# Mutating a nanobody against a phage gp6-like head-tail connector protein

Target, the phage gp6-like head-tail connector protein: MLVSTDLAKGFLRVDEDAGEDAVIEELLMAAEQVVIGYLNRPVFESQAALDAAIQAGTAGDDPMVSNAAIRAAILKVCGEIYKNREDTAQSQSPVSLDFRRLVWAYRRFNGV

Starting nanobody (VHH): EVQLVESGGGLVQAGGSLRLSCVASGIGSLSKSVAWYRQPPGNERDWVATIAGSYLLYADSVKGRFTVSRDNAKNTLYLQMNSLEPEDTATYYCWDQKNNIWGQGTLVTVSS

The predicted pose of the binder on its target:
Amino acid sequence: MLVSTDLAKGFLRVDEDAGEDAVIEELLMAAEQVVIGYLNRPVFESQAALDAAIQAGTAGDDPMVSNAAIRAAILKVCGEIYKNREDTAQSQSPVSLDFRRLVWAYRRFNGV
Amino acid sequence: EVQLVESGGGLVQAGGSLRLSCVASGIGSLSKSVAWYRQPPGNERDWVATIAGSYLLYADSVKGRFTVSRDNAKNTLYLQMNSLEPEDTATYYCWDQKNNIWGQGTLVTVSS
């Protein structure tokens, strides 16, 4: 996970966490999936993690280390999902214009 | 190892419907975090829909027209596409986040 459950709870202003940790973990899984899928490249939580993956041959193509923009994008997606979880017909997509502007520079494009 | 195979694409008139399937095969099963992406001709790949645990997420452009679902007994991810429009023309890919595996894609062409 590129963002901790504790950070996500703080961002979402969740004051009661008994039984909520599993829901927040699923929410983070959803948010991270959207961001990483959009970037189309491996993202590592630290330079040490990336270096270890390179050494092991498991880093993938064009990997990067997470940063403040990537973590902000994950939290933004978390907030959008959390806000709209009961009424999705009129809710904003988590892949909004603001989200795209935040992470565009890090996106890898396929040649074919 | 998990391999993903999409099917169900084809030519359809605007206003029509298609149901895409993504079957996971090989040693593994679909993860809890799976998604549909599409790549329109001459354009970059873009996000369509996600299942992440209990969350169902949709891009604004498909919300209300597309429904993502899965059948764990069949190890299959589905995308029901209704009220299709010419801008839905694309190659549709499924993605399994845990395994970082993409399918080969299935072409959907929507004629006006």
């Amino acid at each position: 996970m590129l963002v901790s459950t504790d950070l996500a709870k703080g961002f979402l202003r969740v004051d009661e966490d008994a039984g909520e940790d599993a829901v927040i973990e699923e929410l983070l899984m959803a948010a991270e999936q959207v961001v990483i899928g959009y970037l189309n490249r491996p993202v590592f939580e630290s330079q040490a993690a990336l270096d270890a993956a390179i050494q092991a041959g498991t880093a993938g193509d064009d990997p990067m280390v997470s940063n403040a923009a990537i973590r902000a994008a994950i939290l933004k997606v978390c907030g959008e999902i959390y806000k709209n979880r009961e009424d999705t017909a009129q809710s904003q997509s988590p892949v909004s214009l603001d989200f795209r502007r935040l992470v565009w520079a890090y996106r890898r494009f396929n040649g074919v | 190892e998990v391999q993903l195979v999409e099917s169900g694409g084809g030519l359809v008139q605007a206003g029509g419907s298609l149901r895409l399937s993504c079957v996971a095969s090989g040693i593994g099963s679909l993860s809890k975090s799976v998604a549909w992406y599409r790549q329109p001709p001459g354009n970059e790949r873009d996000w369509v829909a996600t299942i992440a645990g209990s969350y169902l997420l949709y891009a604004d452009s498909v919300k209300g027209r597309f429904t993502v679902s899965r059948d764990n007994a069949k190890n299959t991810l589905y995308l029901q596409m209704n009220s299709l429009e010419p801008e839905d023309t694309a190659t549709y890919y499924c993605w399994d986040q845990k395994n970082n595996i993409w399918g080969q894609g299935t072409l959907v062409t929507v004629s006006s």

The site centres on the target's helical stretch from E26 to Y38, along with nearby I81 and loops around P94 and R107. The nanobody meets it with all three CDRs and part of its framework. Numbering is sequential along each chain, not by an antibody scheme.

All structures and binding outcomes here are computed, not measured. Each candidate is built from the best design so far, the parent, and compared with it. Mutated positions always belong to the nanobody.

## S33M+T50R+A59P

Nanobody S33 and T50 both hydrogen-bond to target Q33, while A59 grazes target S93. The candidate is predicted to bind much more weakly. No reliable pose emerges, but replacing two small hydroxyl side chains with long ones plausibly crowds Q33 and removes its partners.

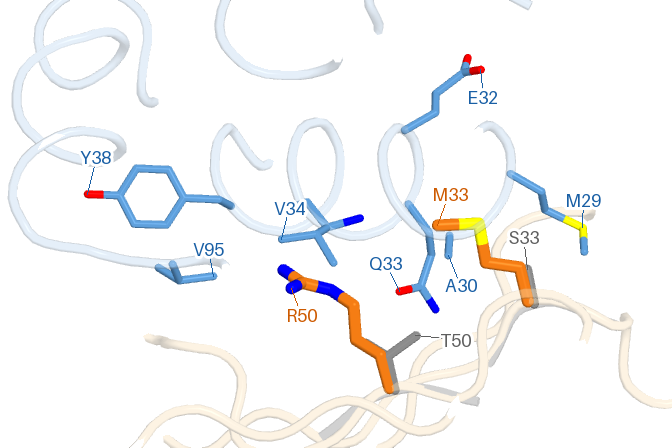
S33M and T50R laid onto the parent's pose near target M29, Q33 and V34, with old side chains gray, new ones orange and target residues blue. The close-ups each come from a single predicted structure, whose polar contacts are dashed; the text goes by what most predictions agree on, which may be fewer bonds.

## G53S+Y55F

In CDR2, G53 brushes target E26 and M29, and Y55 packs against target E26, L27, A30 and I81. The pair is predicted to impair binding. The pose is uncertain, so lost glycine flexibility and the missing tyrosine hydroxyl are only possible causes.

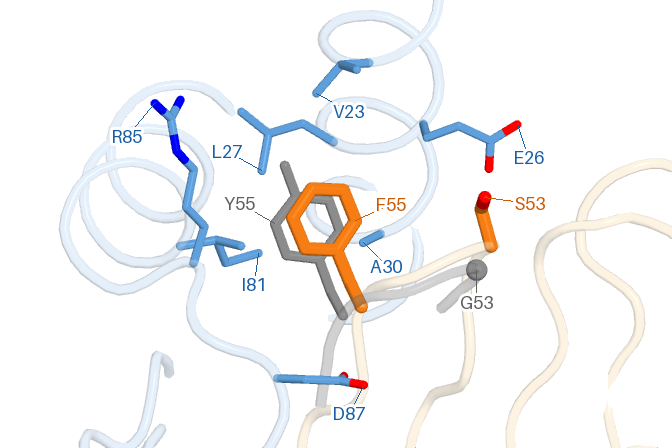
Y55F and G53S near target E26, L27, A30 and I81.

## Y55M+L57K

Both Y55 and L57 rest on target I81. This candidate underperforms badly in silico and has no dependable pose. Lysine may put a charge where the target offers a nonpolar surface, though methionine could also contribute.

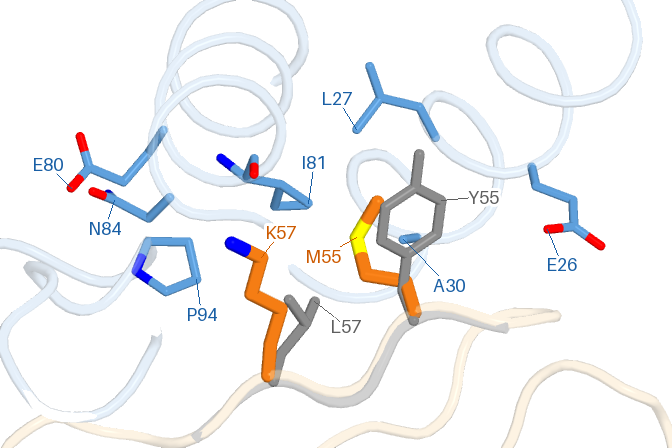
Y55M and L57K laid onto the parent's pose near target L27, A30 and I81.

## V34Y+S54N

Nanobody V34 makes a backbone hydrogen bond to target Q33, and S54 hydrogen-bonds to target E26 through both backbone and side chain. The result is expected to be a weaker binder. Its placement is unresolved, but asparagine may fit the carboxylate less well, or tyrosine may distort CDR1.

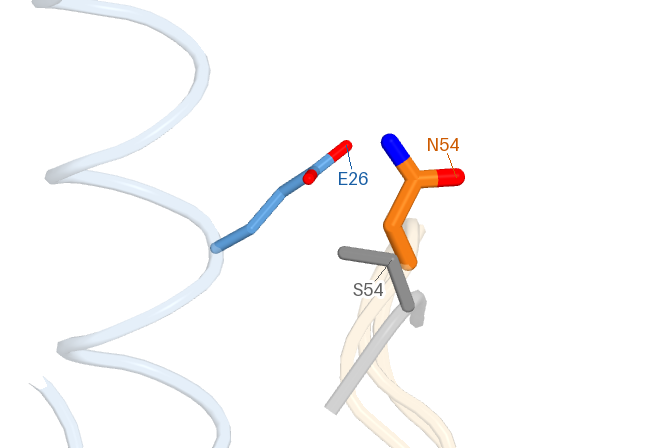
S54N beside target E26.

## V34M+Y55V+Q97H

Nanobody V34 and Q97 both contact target Q33, and Y55 spans target E26, L27, A30 and I81. Together the mutations are predicted to improve binding, and the candidate becomes the parent.

M34 keeps the backbone bond, V55 keeps its helix contacts but releases I81, and H97 extends its packing to target E32 and I36. Framework contacts with target Y38, W104 and the R107 backbone are lost. Broader CDR3 packing or a more compact CDR2 may outweigh those losses, but no single mutation can be credited.

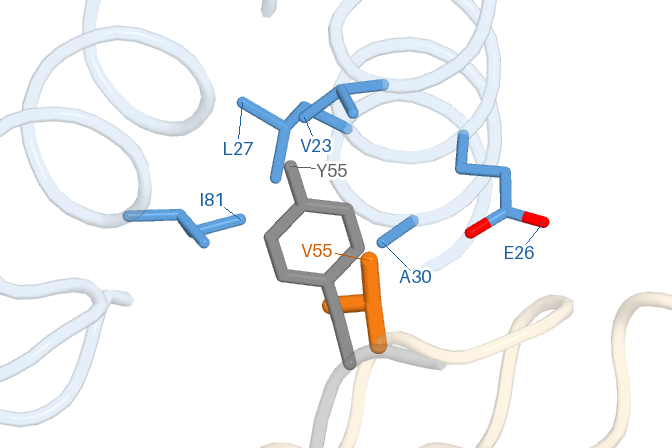
Y55V near target E26, L27, A30 and I81.

## I51H+N99K

Nanobody I51 only skims target Q33, and N99 in CDR3 has no lasting target contact. The candidate outperforms the parent by a wide margin in silico and replaces it.

Neither new side chain gains a contact, so the direct interactions do not explain the result. Elsewhere, L57 now packs on target S93 and V95, while W47 leaves target P94 and K63 loses its bond to target S91. An indirect effect on loop shape is possible.

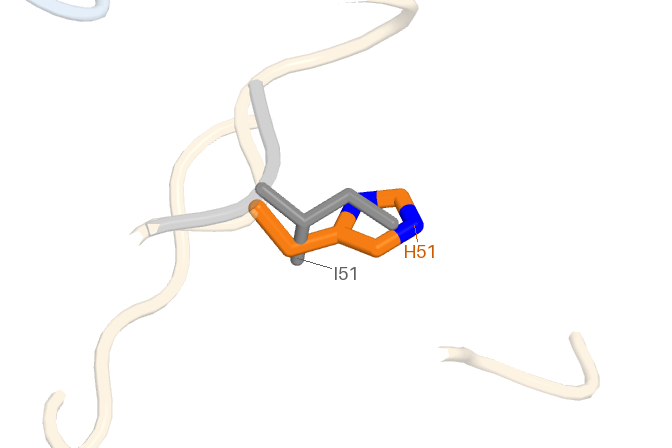
I51H, with no target residue close enough to be drawn.

## G53M+V55L+L56H

V55 sits on target E26, L27 and A30, while G53 and L56 lie at the fringes of the helix and the target's S91–S93 loop, respectively. Predicted binding is far weaker.

The pose shifts: M53 reaches target L27 and I81, L55 moves to target I81 and V95, and H56 hydrogen-bonds to target Q92. However, T50 loses its bond to target Q33 and S33 slips off target M29. The added bulk seems to buy new contacts at the expense of central ones.

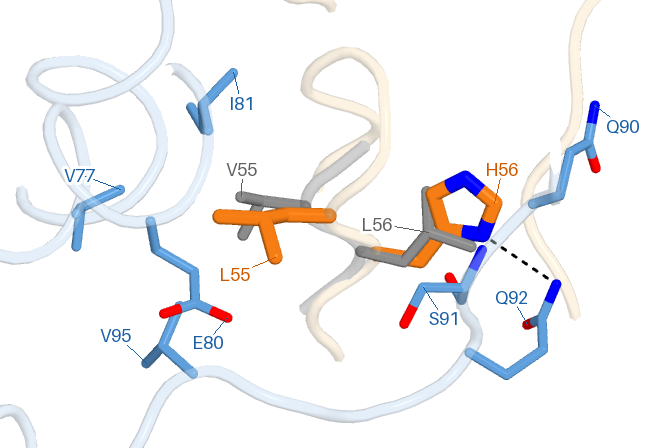
V55L and L56H near target I81, Q92 and V95, with the parent laid onto the new pose.

## V55A+Y58W

V55 packs on the target helix and Y58 on target Q92. This is expected to be a much weaker binder.

W58 spreads over target Q92, S93 and P94 and forms backbone hydrogen bonds with that loop. But A55 hardly reaches target L27 and A30, and L57 loses target S93. Extra loop contact apparently cannot make up for thinner packing on the helix.

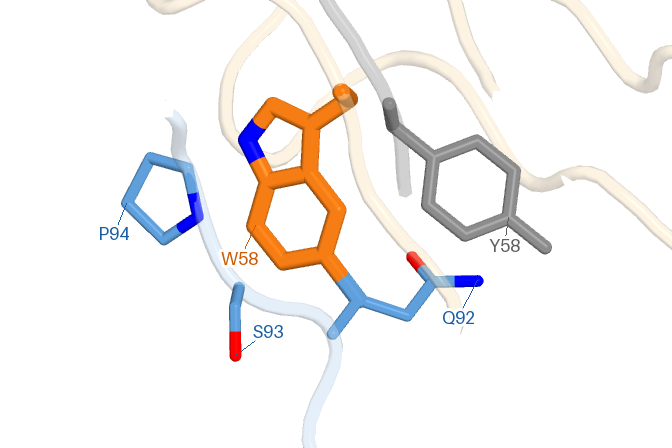
Y58W beside target Q92, S93 and P94.

## L56S+L57Y

L56 lightly touches the target's S91–S93 loop, and L57 nestles among target I81, S93 and V95. The mutations are predicted to impair binding severely, leaving no trustworthy pose. A rigid aromatic ring may not fit where leucine does.

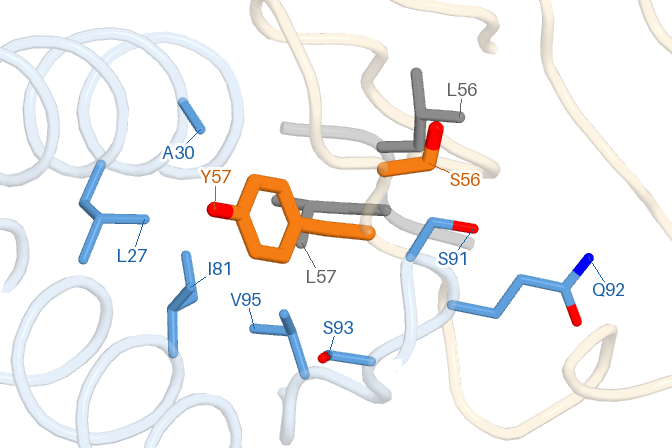
L57Y and L56S near target I81, S93 and V95.

## S33N+A35S+L57Y

Nanobody S33 and A35 contact target Q33, and L57 bridges target I81 and V95. The candidate falls far below the parent in silico, with its pose unsettled. L57Y recurring here adds to the suspicion against it, although the CDR1 mutations could also disturb the fit around Q33.

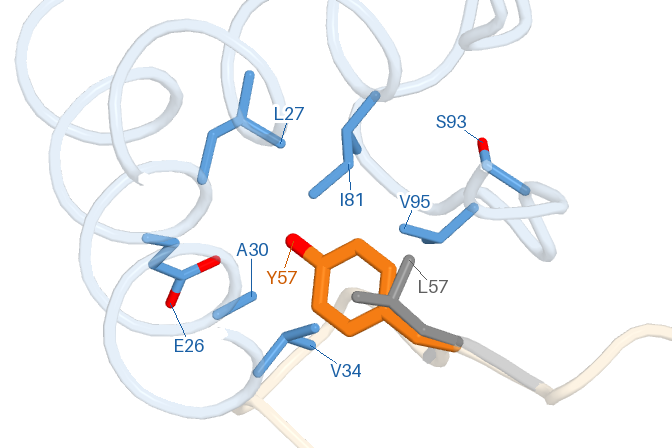
L57Y laid onto the parent's pose near target I81, S93 and V95.

## A35G+L56G+L57P

A35 packs on target Q33, while L56 and L57 face the target loop around S93. The candidate is predicted to bind much more weakly, and no clear arrangement is found. Glycines remove packing surface and proline restricts the backbone, so CDR2 may lose both shape and grip.

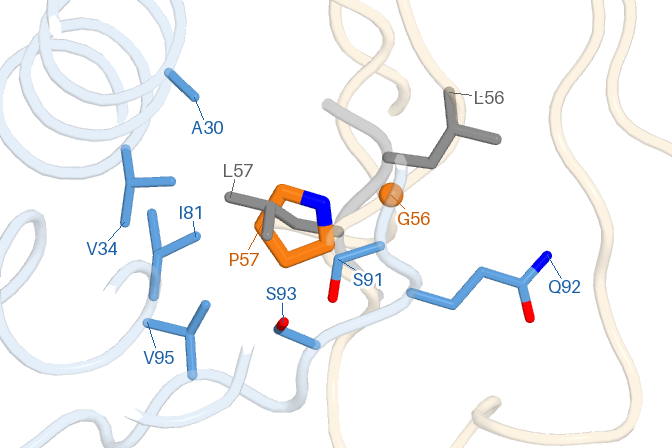
L57P and L56G laid onto the parent's pose near target I81, S93 and V95.

## T50V+K98T+N100K

T50 packs on target A30 and hydrogen-bonds to target Q33. In CDR3, K98 lies against target M29 and N100 grazes target P42. A far weaker binder is expected.

Valine keeps threonine's packing but cannot make its hydrogen bond, and neither T98 nor K100 holds a contact. The pose shifts, taking W95 off target Q33 and L57 off target S93 and V95. The missing hydroxyl is a plausible cause, as is the lost cover over M29.

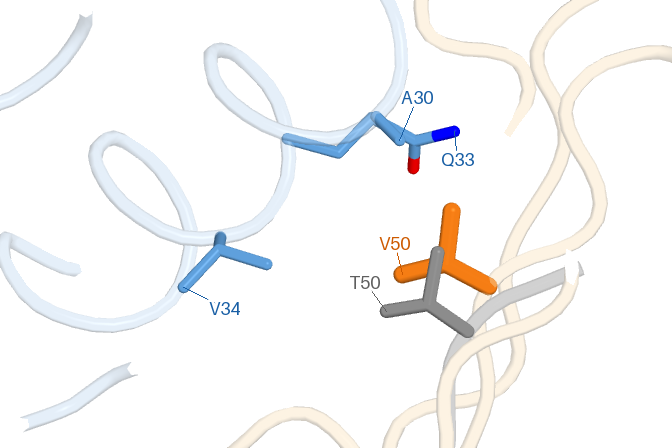
T50V beside target A30, Q33 and V34.

## V55F+H97N

V55 covers target E26, L27 and A30, and in this parent H97 hydrogen-bonds to target E32. The pair is predicted to impair binding sharply.

F55 reaches target V23 and I81 but leaves A30, while N97 loses E32. The pose shifts, gaining framework bonds but breaking the one between T50 and target Q33, and L57 leaves target S93 and V95. The large ring may displace CDR2 just as CDR3 loses a polar anchor.

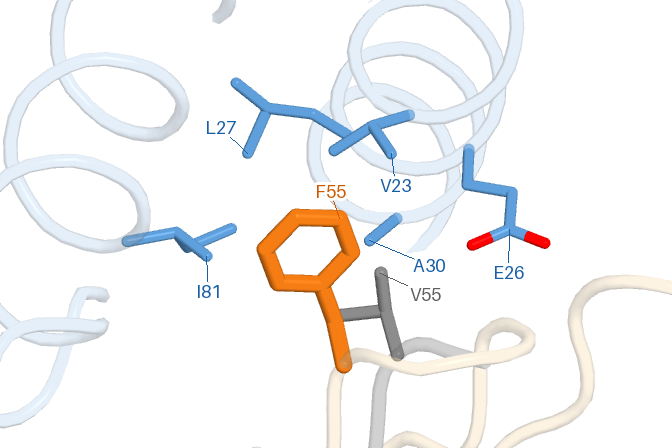
V55F near target V23, L27, A30 and I81.

## M34Y+V55H+L56Y

The backbone of M34 bonds to target Q33, V55 rests on the helix, and L56 borders target Q92. This candidate underperforms heavily in silico. No pose is convincing, though three new rings may be too much bulk to accommodate.

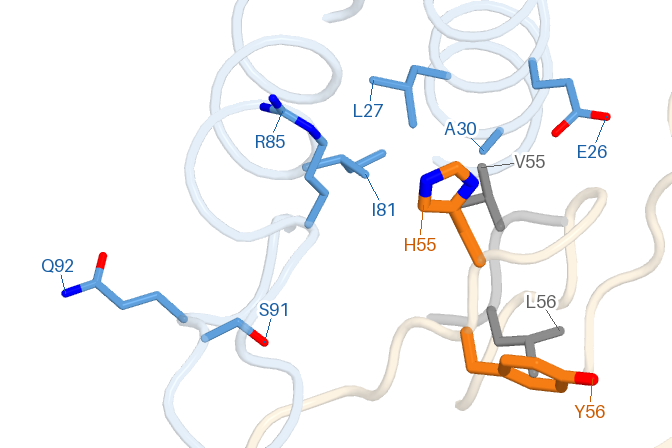
V55H and L56Y near target L27, A30 and Q92.

## V55R+L56I

V55 touches target E26, L27 and A30, and L56 skirts the target's S91–S93 loop. Binding is predicted to be much weaker, with no well-defined pose. Arginine could in principle pair with E26, but its long, charged side chain probably suits the L27 and A30 surface poorly.

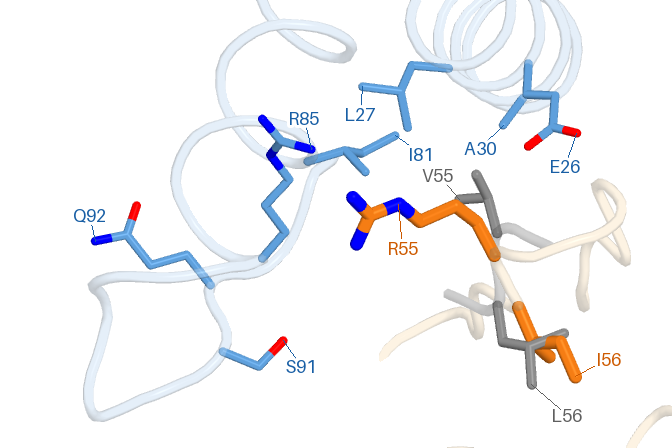
V55R and L56I near target E26, L27, A30 and Q92.

## S33G+A35G

Nanobody S33 packs on target M29 and hydrogen-bonds to target Q33, which A35 also touches. The candidate is expected to be a considerably weaker binder.

Both glycines make only faint contact, and L57 loses target S93. A new bond from Y37 to the Q33 backbone does not appear to compensate. Even these small side chains seem to matter for the fit.

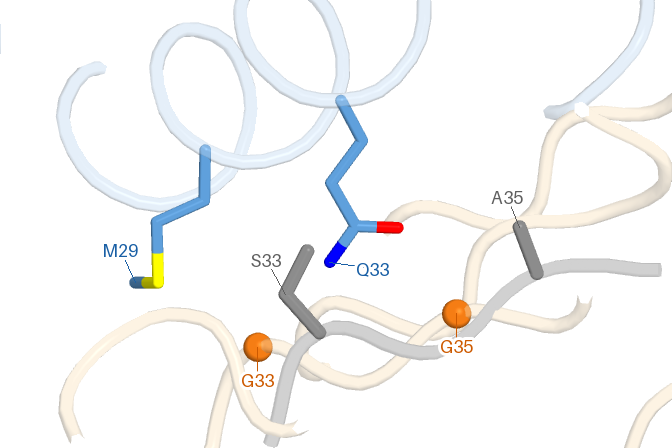
S33G and A35G beside target M29 and Q33.

## The resulting design

The best design carries V34M+I51H+Y55V+Q97H+N99K. It is predicted to bind far more tightly than the starting nanobody, with moderate confidence in its modelled interface.

Its sequence: EVQLVESGGGLVQAGGSLRLSCVASGIGSLSKSMAWYRQPPGNERDWVATHAGSVLLYADSVKGRFTVSRDNAKNTLYLQMNSLEPEDTATYYCWDHKKNIWGQGTLVTVSS

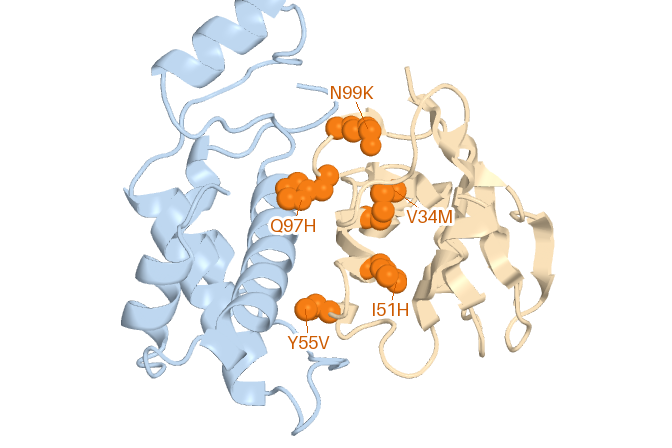
The whole final complex, with the target pale blue, the nanobody pale orange and side chains that differ from the start as orange spheres.

## What this target wants

The predictions favor a close fit around target Q33: small hydroxyl side chains at nanobody positions 33 and 50, a backbone hydrogen bond from 34, and packing from A35 and W95. Along the same helix, S54 and K32 engage the acidic target E26, H97 bonds to target E32, and K98 covers target M29.

The nonpolar surface appears to suit moderate aliphatic side chains, with valine at 55 over target L27 and A30 and leucine at 57 between target I81 and V95. Framework W47 adds cover over target V34 and V95. H51 and K99 are worth keeping as a pair, although their benefit is unexplained.

Since every candidate combines mutations, the preferences at single positions remain inferences. The predictions argue against bulky or charged replacements at 55 and 57, tyrosine at 34, trimming contact residues to glycine, and gaining peripheral contacts at the cost of the hydrogen bonds to target Q33.